Mutational analysis of a minibinder against an Lcl C-terminal domain-containing protein

The target is an Lcl C-terminal domain-containing protein from Bacteroidota.

Target sequence: MKKLVLIPFFFLCMKGNAQSIYTEILSKTVLIDGLEVPKQDFPIQMTWKEAKTVCDSLGNGWRLPNLEELNILYRNQQSIGGFAKCPDCYYWSNRIIKKDETIGWFKDFDKGYIIFQPRNNPKKRVRIVRNWILE

Starting binder sequence: DSEDHIRVEIEREGDDLDVTAYASSEDLADRVGKRFEELLDEDPGERSDDEIALEAVEEVMKELQ

Folding the sequences together gives this model.
């Protein structure tokens, strides 16, 4: 029964009626320190590579935050809102530490540590950003 | 207070090693990551990623003392 993903995914690719879940996430954002940040995480935890793939598919400058930006999100998490509480409070950064993109740095949004785990494809939460530039 | 430090958690199960490294700052994370990449490039494939990561973390922790 895993073929259900194909049908919703295909529907989400149709123009005009689109990716309702990602369209909704991207429809409400806040502006902070030169960043535009959606008020919601991605709907599921995913590996770093999965997260990167989704961001690439979204286009329009959406991406994983770098470590400095992730710290901006962490420091402002209450005003931005929607960040998860532990035990599932870990957020991917755009910083990889292994060339095959299987290991990346993530941040603990409770204690503020920057963490890596060189284990098989851990899944973490995703909050994306893009530069807020008038052009 | 903003004190630079690294914590490491190690879980051992037989020959398996699970390492989790916690850096208090971006600069420390960059130092660990750089050292890990160097050690990974030097390793002929004899050690797990966790073993290499532990060495990288230990080297950076020694630099902080």
């Amino acid at each position: 029964m895993k073929k259900l993903v194909l049908i919703p995914f295909f529907f989400l690719c149709m123009k005009g009626n689109a990716q309702s879940i990602y369209t909704e996430i991207l429809s409400k954002t806040v502006l902070i320190d030169g960043l535009e940040v959606p008020k919601q995480d991605f709907p599921i935890q995913m590996t770093w590579k999965e997260a990167k793939t989704v961001c690439d598919s979204l286009g329009n400058g959406w991406r994983l935050p770098n470590l400095e930006e992730l710290n901006i999100l962490y420091r402002n998490q209450q005003s931005i809102g929607g960040f998860a509480k532990c035990p599932d409070c870990y957020y991917w950064s755009n910083r990889i530490i292994k060339k095959d993109e299987t290991i990346g740095w993530f941040k603990d949004f409770d204690k503020g540590y920057i963490i890596f785990q060189p284990r098989n494809n851990p899944k973490k939460r995703v909050r994306i950003v893009r530069n807020w530039i008038l052009e | 207070d903003s004190e630079d430090h690294i914590r490491v958690e190690i879980e051992r199960e037989g020959d398996d090693l699970d390492v989790t490294a916690y850096a208090s700052s971006e600069d420390l994370a960059d130092r660990v990551g750089k050292r890990f990449e160097e050690l990974l490039d030097e390793d002929p494939g004899e050690r797990s990623d966790d073993e290499i990561a532990l060495e990288a973390v230990e080297e950076v922790m020694k630099e902080l003392q």

All structures and effects on binding described here are computational predictions, not measurements.

The first trial puts valine in place of Glu37, a residue in the binder's first helix that only grazes the target's Ile96 and Ile97. Predicted binding is essentially unchanged, and the starting design remains the current lead. Val37 rests against target Ile97, and binder Phe36 reaches target Lys98, but these contacts apparently add little.

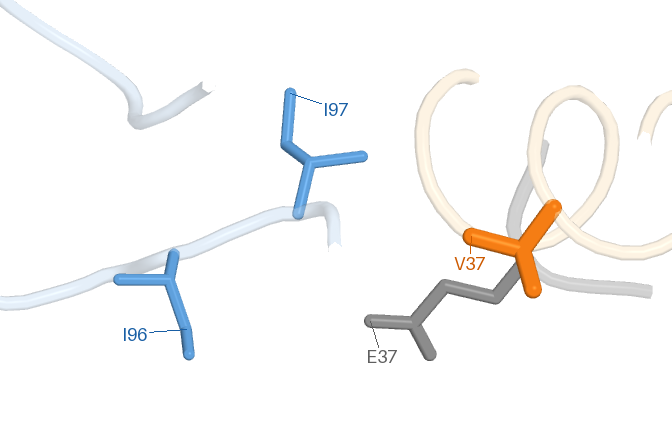
Valine (orange) in place of binder Glu37 (gray), with target Ile96 and Ile97 (blue). Dashes in these pictures mark polar contacts in a single prediction; the text follows the consensus of the predictions, so the two can differ.

The second trial places isoleucine at the position of Ala23, in the binder's second strand, where the backbone hydrogen-bonds to that of target Ile114. The mutation is predicted to boost binding greatly, and this design becomes the current lead. Ile23 keeps the backbone bond and packs against target Trp105 and Phe116, probably covering aromatic surface that alanine is too small to reach. Elsewhere, binder Phe36 meets target Pro118, and binder Glu37 engages target Lys98 as binder Asp49 loses its salt bridge to that lysine.

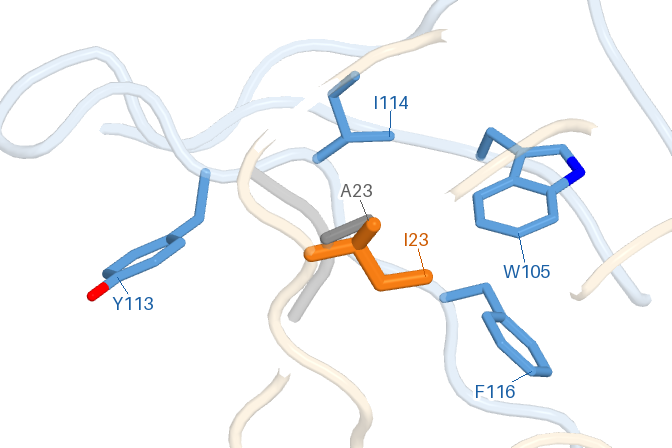
Isoleucine in place of binder Ala23, with target Trp105, Tyr113, Ile114 and Phe116.

In the third trial, alanine stands in place of Arg7, a first-strand residue that brushes target Tyr113. This variant is predicted to bind worse and is dropped. Ala7 has no lasting contact with the target, although losing so faint an interaction hardly explains the decline.

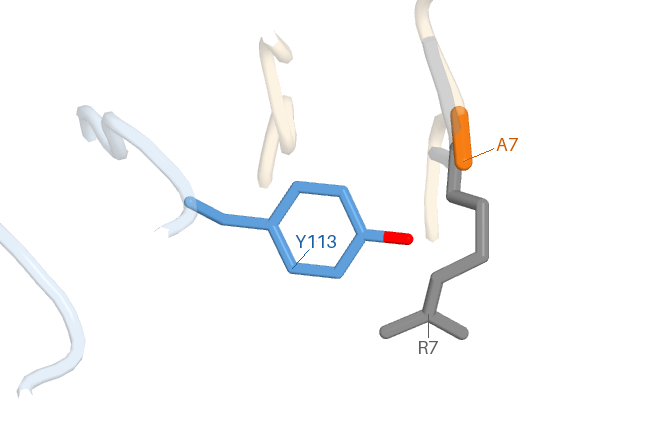
Alanine in place of binder Arg7, with target Tyr113.

The fourth trial has asparagine in place of Asp50, which lies in the binder's second helix against target Pro118. The prediction scarcely moves, so Asp50 stays. The new amide hydrogen-bonds to the backbone of Pro118, while binder Ala21 and Ile23 lose their packing against target Phe116. The gains and losses may cancel.

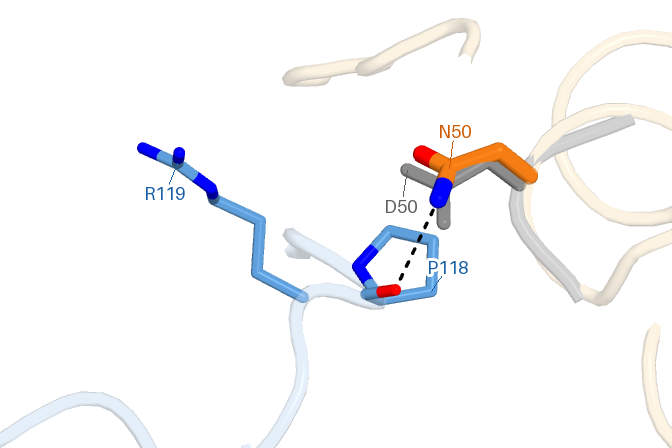
Asparagine in place of binder Asp50, with target Pro118 and Arg119.

The fifth trial puts threonine in place of Glu37, which in the current lead touches target Ile97 and Lys98 and hydrogen-bonds to the lysine's backbone. Binding is predicted to be about the same, and the mutation is not kept. Thr37 makes no persistent contact, and binder Asp41 loses its salt bridge to Lys98. Binder Phe36 and Asp49 now lean on that lysine, perhaps compensating.

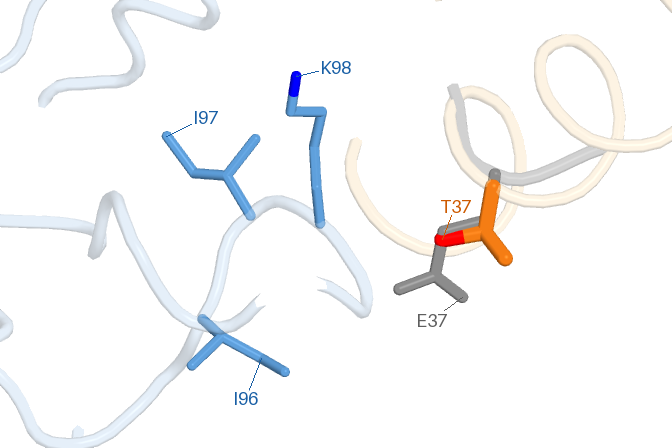
Threonine in place of binder Glu37, with target Ile96, Ile97 and Lys98.

The sixth trial introduces leucine in place of Ala21, a second-strand residue that both packs against target Phe116 and pairs with its backbone. No appreciable change in binding is predicted, and alanine is retained. Leu21 preserves both interactions, but binder Ile23, Val32 and Ala53 all lose contact with Phe116. The larger side chain seems to take over surface that its neighbours already cover.

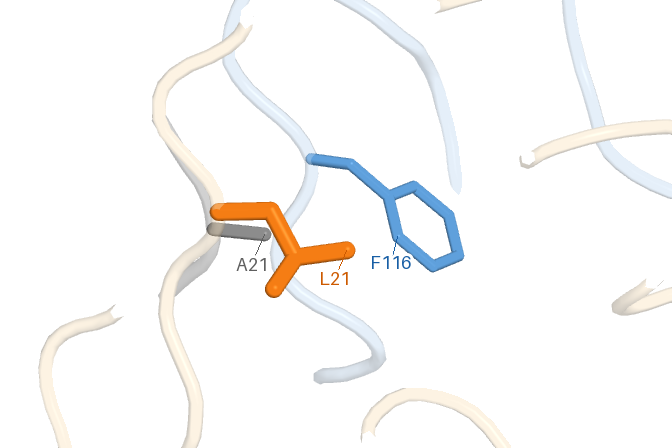
Leucine in place of binder Ala21, with target Phe116.

The seventh trial tests lysine in place of Ile23, which contacts target Trp105 and Phe116 and pairs with the backbone of target Ile114. The design is predicted to bind far worse and is discarded. It cannot be placed reliably on the target, so its contacts are unknown. A plausible cause is the cost of burying a charged amine in a hydrophobic part of the interface.

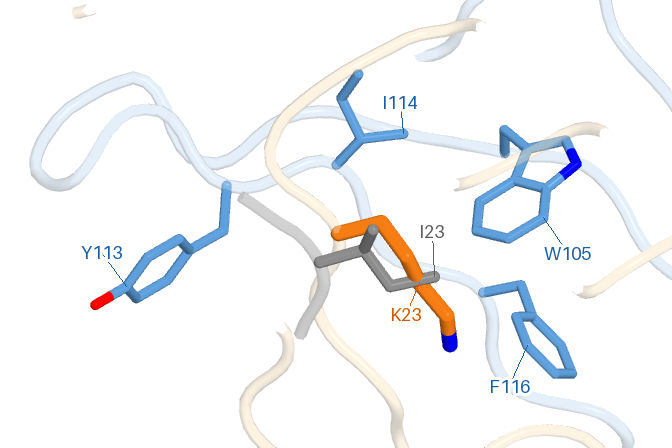
Lysine in place of binder Ile23, with target Trp105, Tyr113, Ile114 and Phe116.

The eighth trial sets methionine in place of Ser25, a binder loop residue in glancing contact with target Ile114. This mutation is predicted to diminish binding sharply, so serine stays. Met25 still only skims Ile114. Farther away, binder Ile23 parts from target Phe116, and binder Phe36 from target Pro118. Both losses also occur harmlessly in the fifth trial, so the contacts leave this result unexplained.

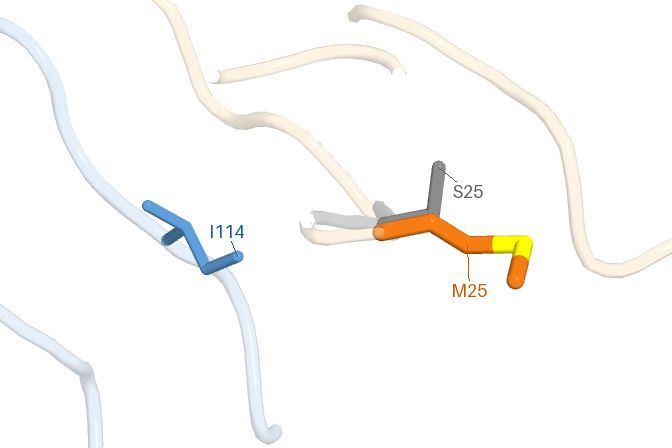
Methionine in place of binder Ser25, with target Ile114.

In the ninth trial, asparagine appears in place of Asp49, a second-helix residue close to target Asp100. The variant is predicted to bind better and becomes the current lead. Asn49 lies against target Pro118, and binder Asp50 gains a salt bridge with target Arg119, although several contacts with target Phe116 lapse. The neutral amide probably relieves repulsion between the two aspartates while keeping a side chain of similar size.

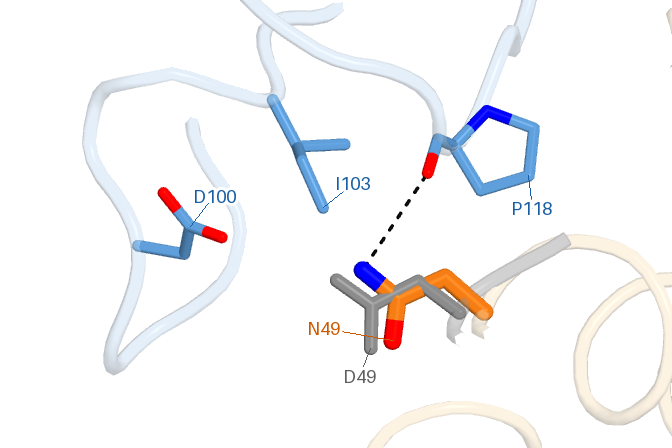
Asparagine in place of binder Asp49, with target Asp100, Ile103 and Pro118.

The tenth trial puts arginine in place of Phe36, which extends from the first helix to target Ile97, Phe116 and Pro118. Much worse binding is predicted, and the current lead stands. Arg36 still touches Ile97 and Phe116 and adds a hydrogen bond to the Ile97 backbone, but both it and binder Asn49 stop packing against Pro118. That bond presumably cannot repay the exchange of an aromatic ring for a charge among nonpolar residues.

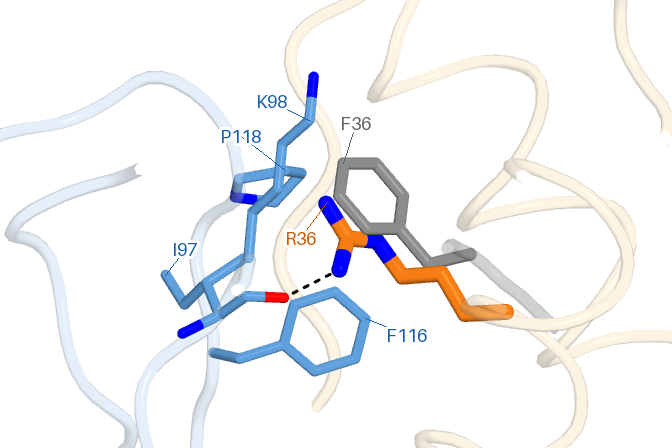
Arginine in place of binder Phe36, with target Ile97, Lys98, Phe116 and Pro118.

The eleventh trial has glutamate in place of Arg7, which now makes no consistent contact with the target. Predicted binding holds level, and the mutation is not adopted. Glu7 hydrogen-bonds to target Tyr113, but such a bond at the interface edge may be worth little more than one to water.

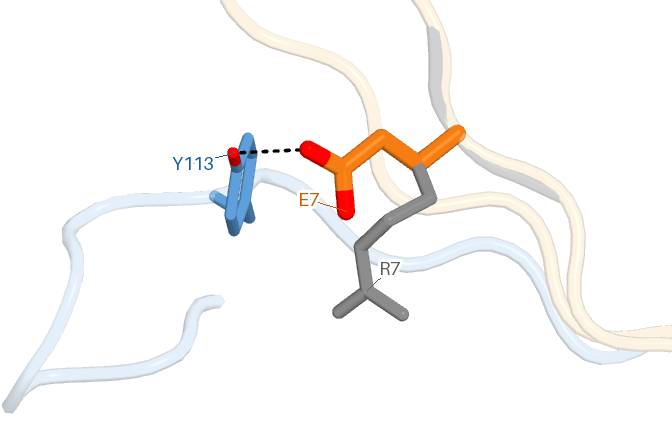
Glutamate in place of binder Arg7, with target Tyr113.

The twelfth trial introduces glutamine in place of Glu55, a second-helix residue with no stable target contact. The design is predicted to bind much as before, so Glu55 remains. Gln55 likewise finds no partner, which suggests that removing a negative charge does little this far from the target.

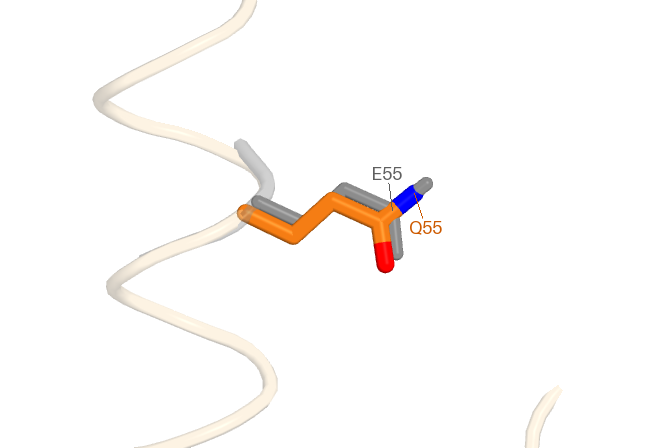
Glutamine in place of binder Glu55, with no target residue near enough to be drawn.

The thirteenth trial tests methionine in place of Ala29, which sits in the first helix against target Trp105 and Ile114. The mutation is predicted to diminish binding severely and is rejected. Met29 keeps both partners and also reaches target Leu67 and Arg95, so the contacts alone do not account for the loss. Possibly the helix lies too close to the target here to accommodate a long side chain without strain.

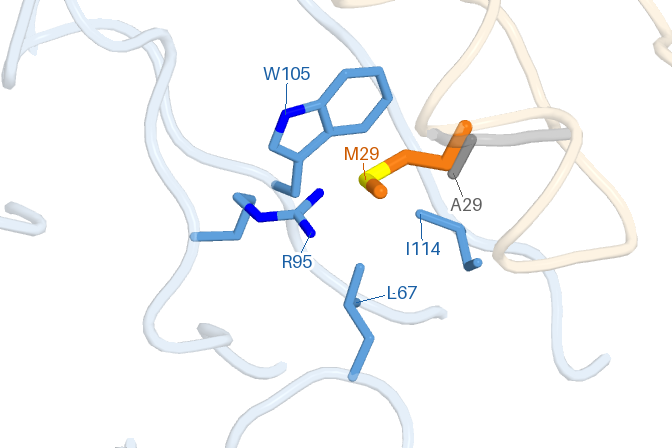
Methionine in place of binder Ala29, with target Leu67, Arg95, Trp105 and Ile114.

The fourteenth trial puts aspartate in place of Glu37, which still touches target Ile97 and Lys98 and bonds to the latter's backbone. This change is predicted to boost binding, giving a new current lead. Asp37 gives up Ile97 but keeps both interactions with Lys98, against which binder Asp41 now packs too. Since valine and threonine make little difference in earlier leads, an acid seems dispensable here, but the shorter one may offer a closer fit to the lysine's loop.

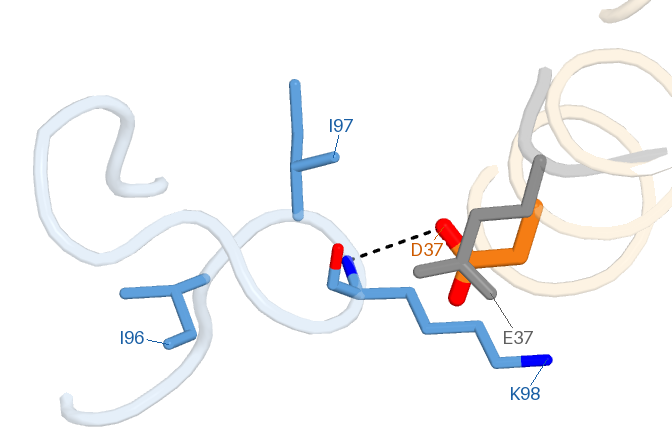
Aspartate in place of binder Glu37, with target Ile96, Ile97 and Lys98.

In the fifteenth trial, tyrosine stands in place of Phe36, whose ring contacts target Ile97, Phe116 and Pro118. The variant is predicted to bind worse, and phenylalanine is kept. Tyr36 holds Ile97 and Phe116 but loses Pro118, while binder Asp37 and Asn49 lose their hydrogen bonds to the target backbone. Together with the arginine result, this suggests a snug nonpolar site that adapts poorly to extra length or polarity.

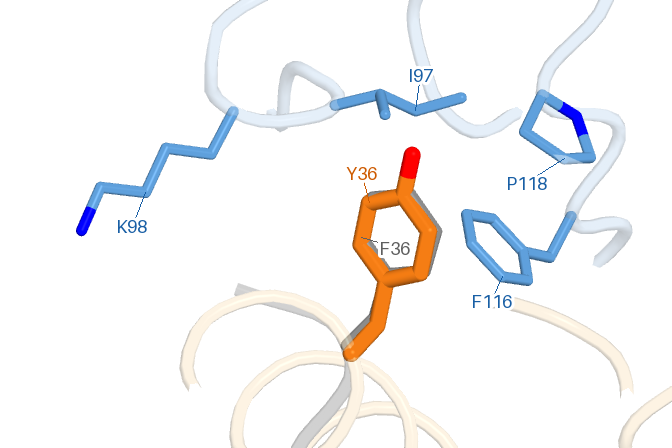
Tyrosine in place of binder Phe36, with target Ile97, Lys98, Phe116 and Pro118.

The sixteenth trial again sets glutamate in place of Arg7, now in the lead carrying Asp37, where the arginine still lacks a regular target partner. Predicted binding is practically unaltered, and Arg7 stays. The hydrogen bond to target Tyr113 returns without evident benefit. Because charge reversal is tolerated, the earlier penalty for alanine may reflect the loss of a long side chain more than the loss of charge.

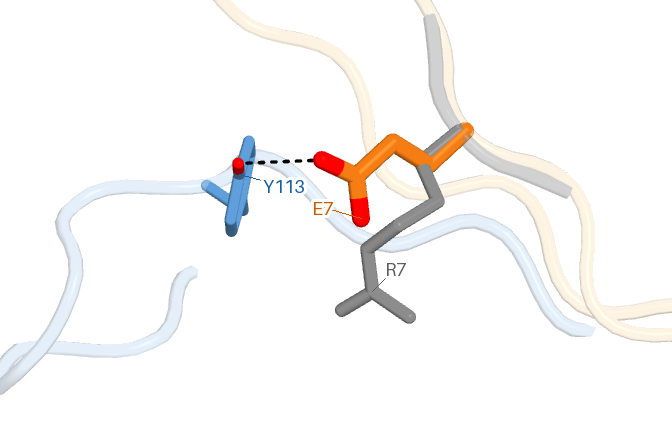
Glutamate in place of binder Arg7, shown with target Tyr113.

The best design overall comes from the fourteenth trial and carries isoleucine in place of Ala23, aspartate in place of Glu37 and asparagine in place of Asp49. It is predicted to bind far better than the starting design, and its interface is modelled with confidence.

Final binder sequence: DSEDHIRVEIEREGDDLDVTAYISSEDLADRVGKRFDELLDEDPGERSNDEIALEAVEEVMKELQ

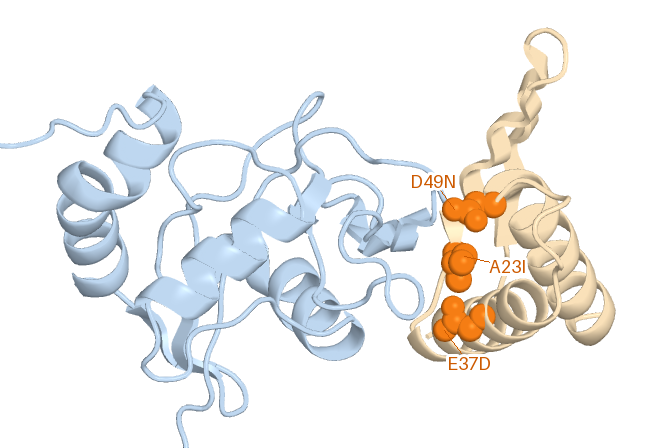
The final complex, with the target in pale blue, the binder in pale orange and the mutated side chains as orange spheres.

The predictions favor a binder whose second strand pairs, through residues 21 and 23, with the backbone of target Phe116 and Ile114, supported by well-fitted nonpolar side chains. Position 23 is best served by a hydrophobic residue such as isoleucine against target Trp105, position 36 by phenylalanine among target Ile97, Phe116 and Pro118, and position 29 by a small residue such as alanine. Around this core, they favor aspartates at 37 and 41 beside target Lys98, and a neutral amide at 49 near target Asp100.

The same predictions argue against positive charge at binder positions 23 and 36, tyrosine at 36, methionine at 25 or 29, alanine at 7, and an acid facing target Asp100. Extra contacts alone do not assure a predicted gain, which appears to depend on matching each side chain's size and charge to the target surface it faces.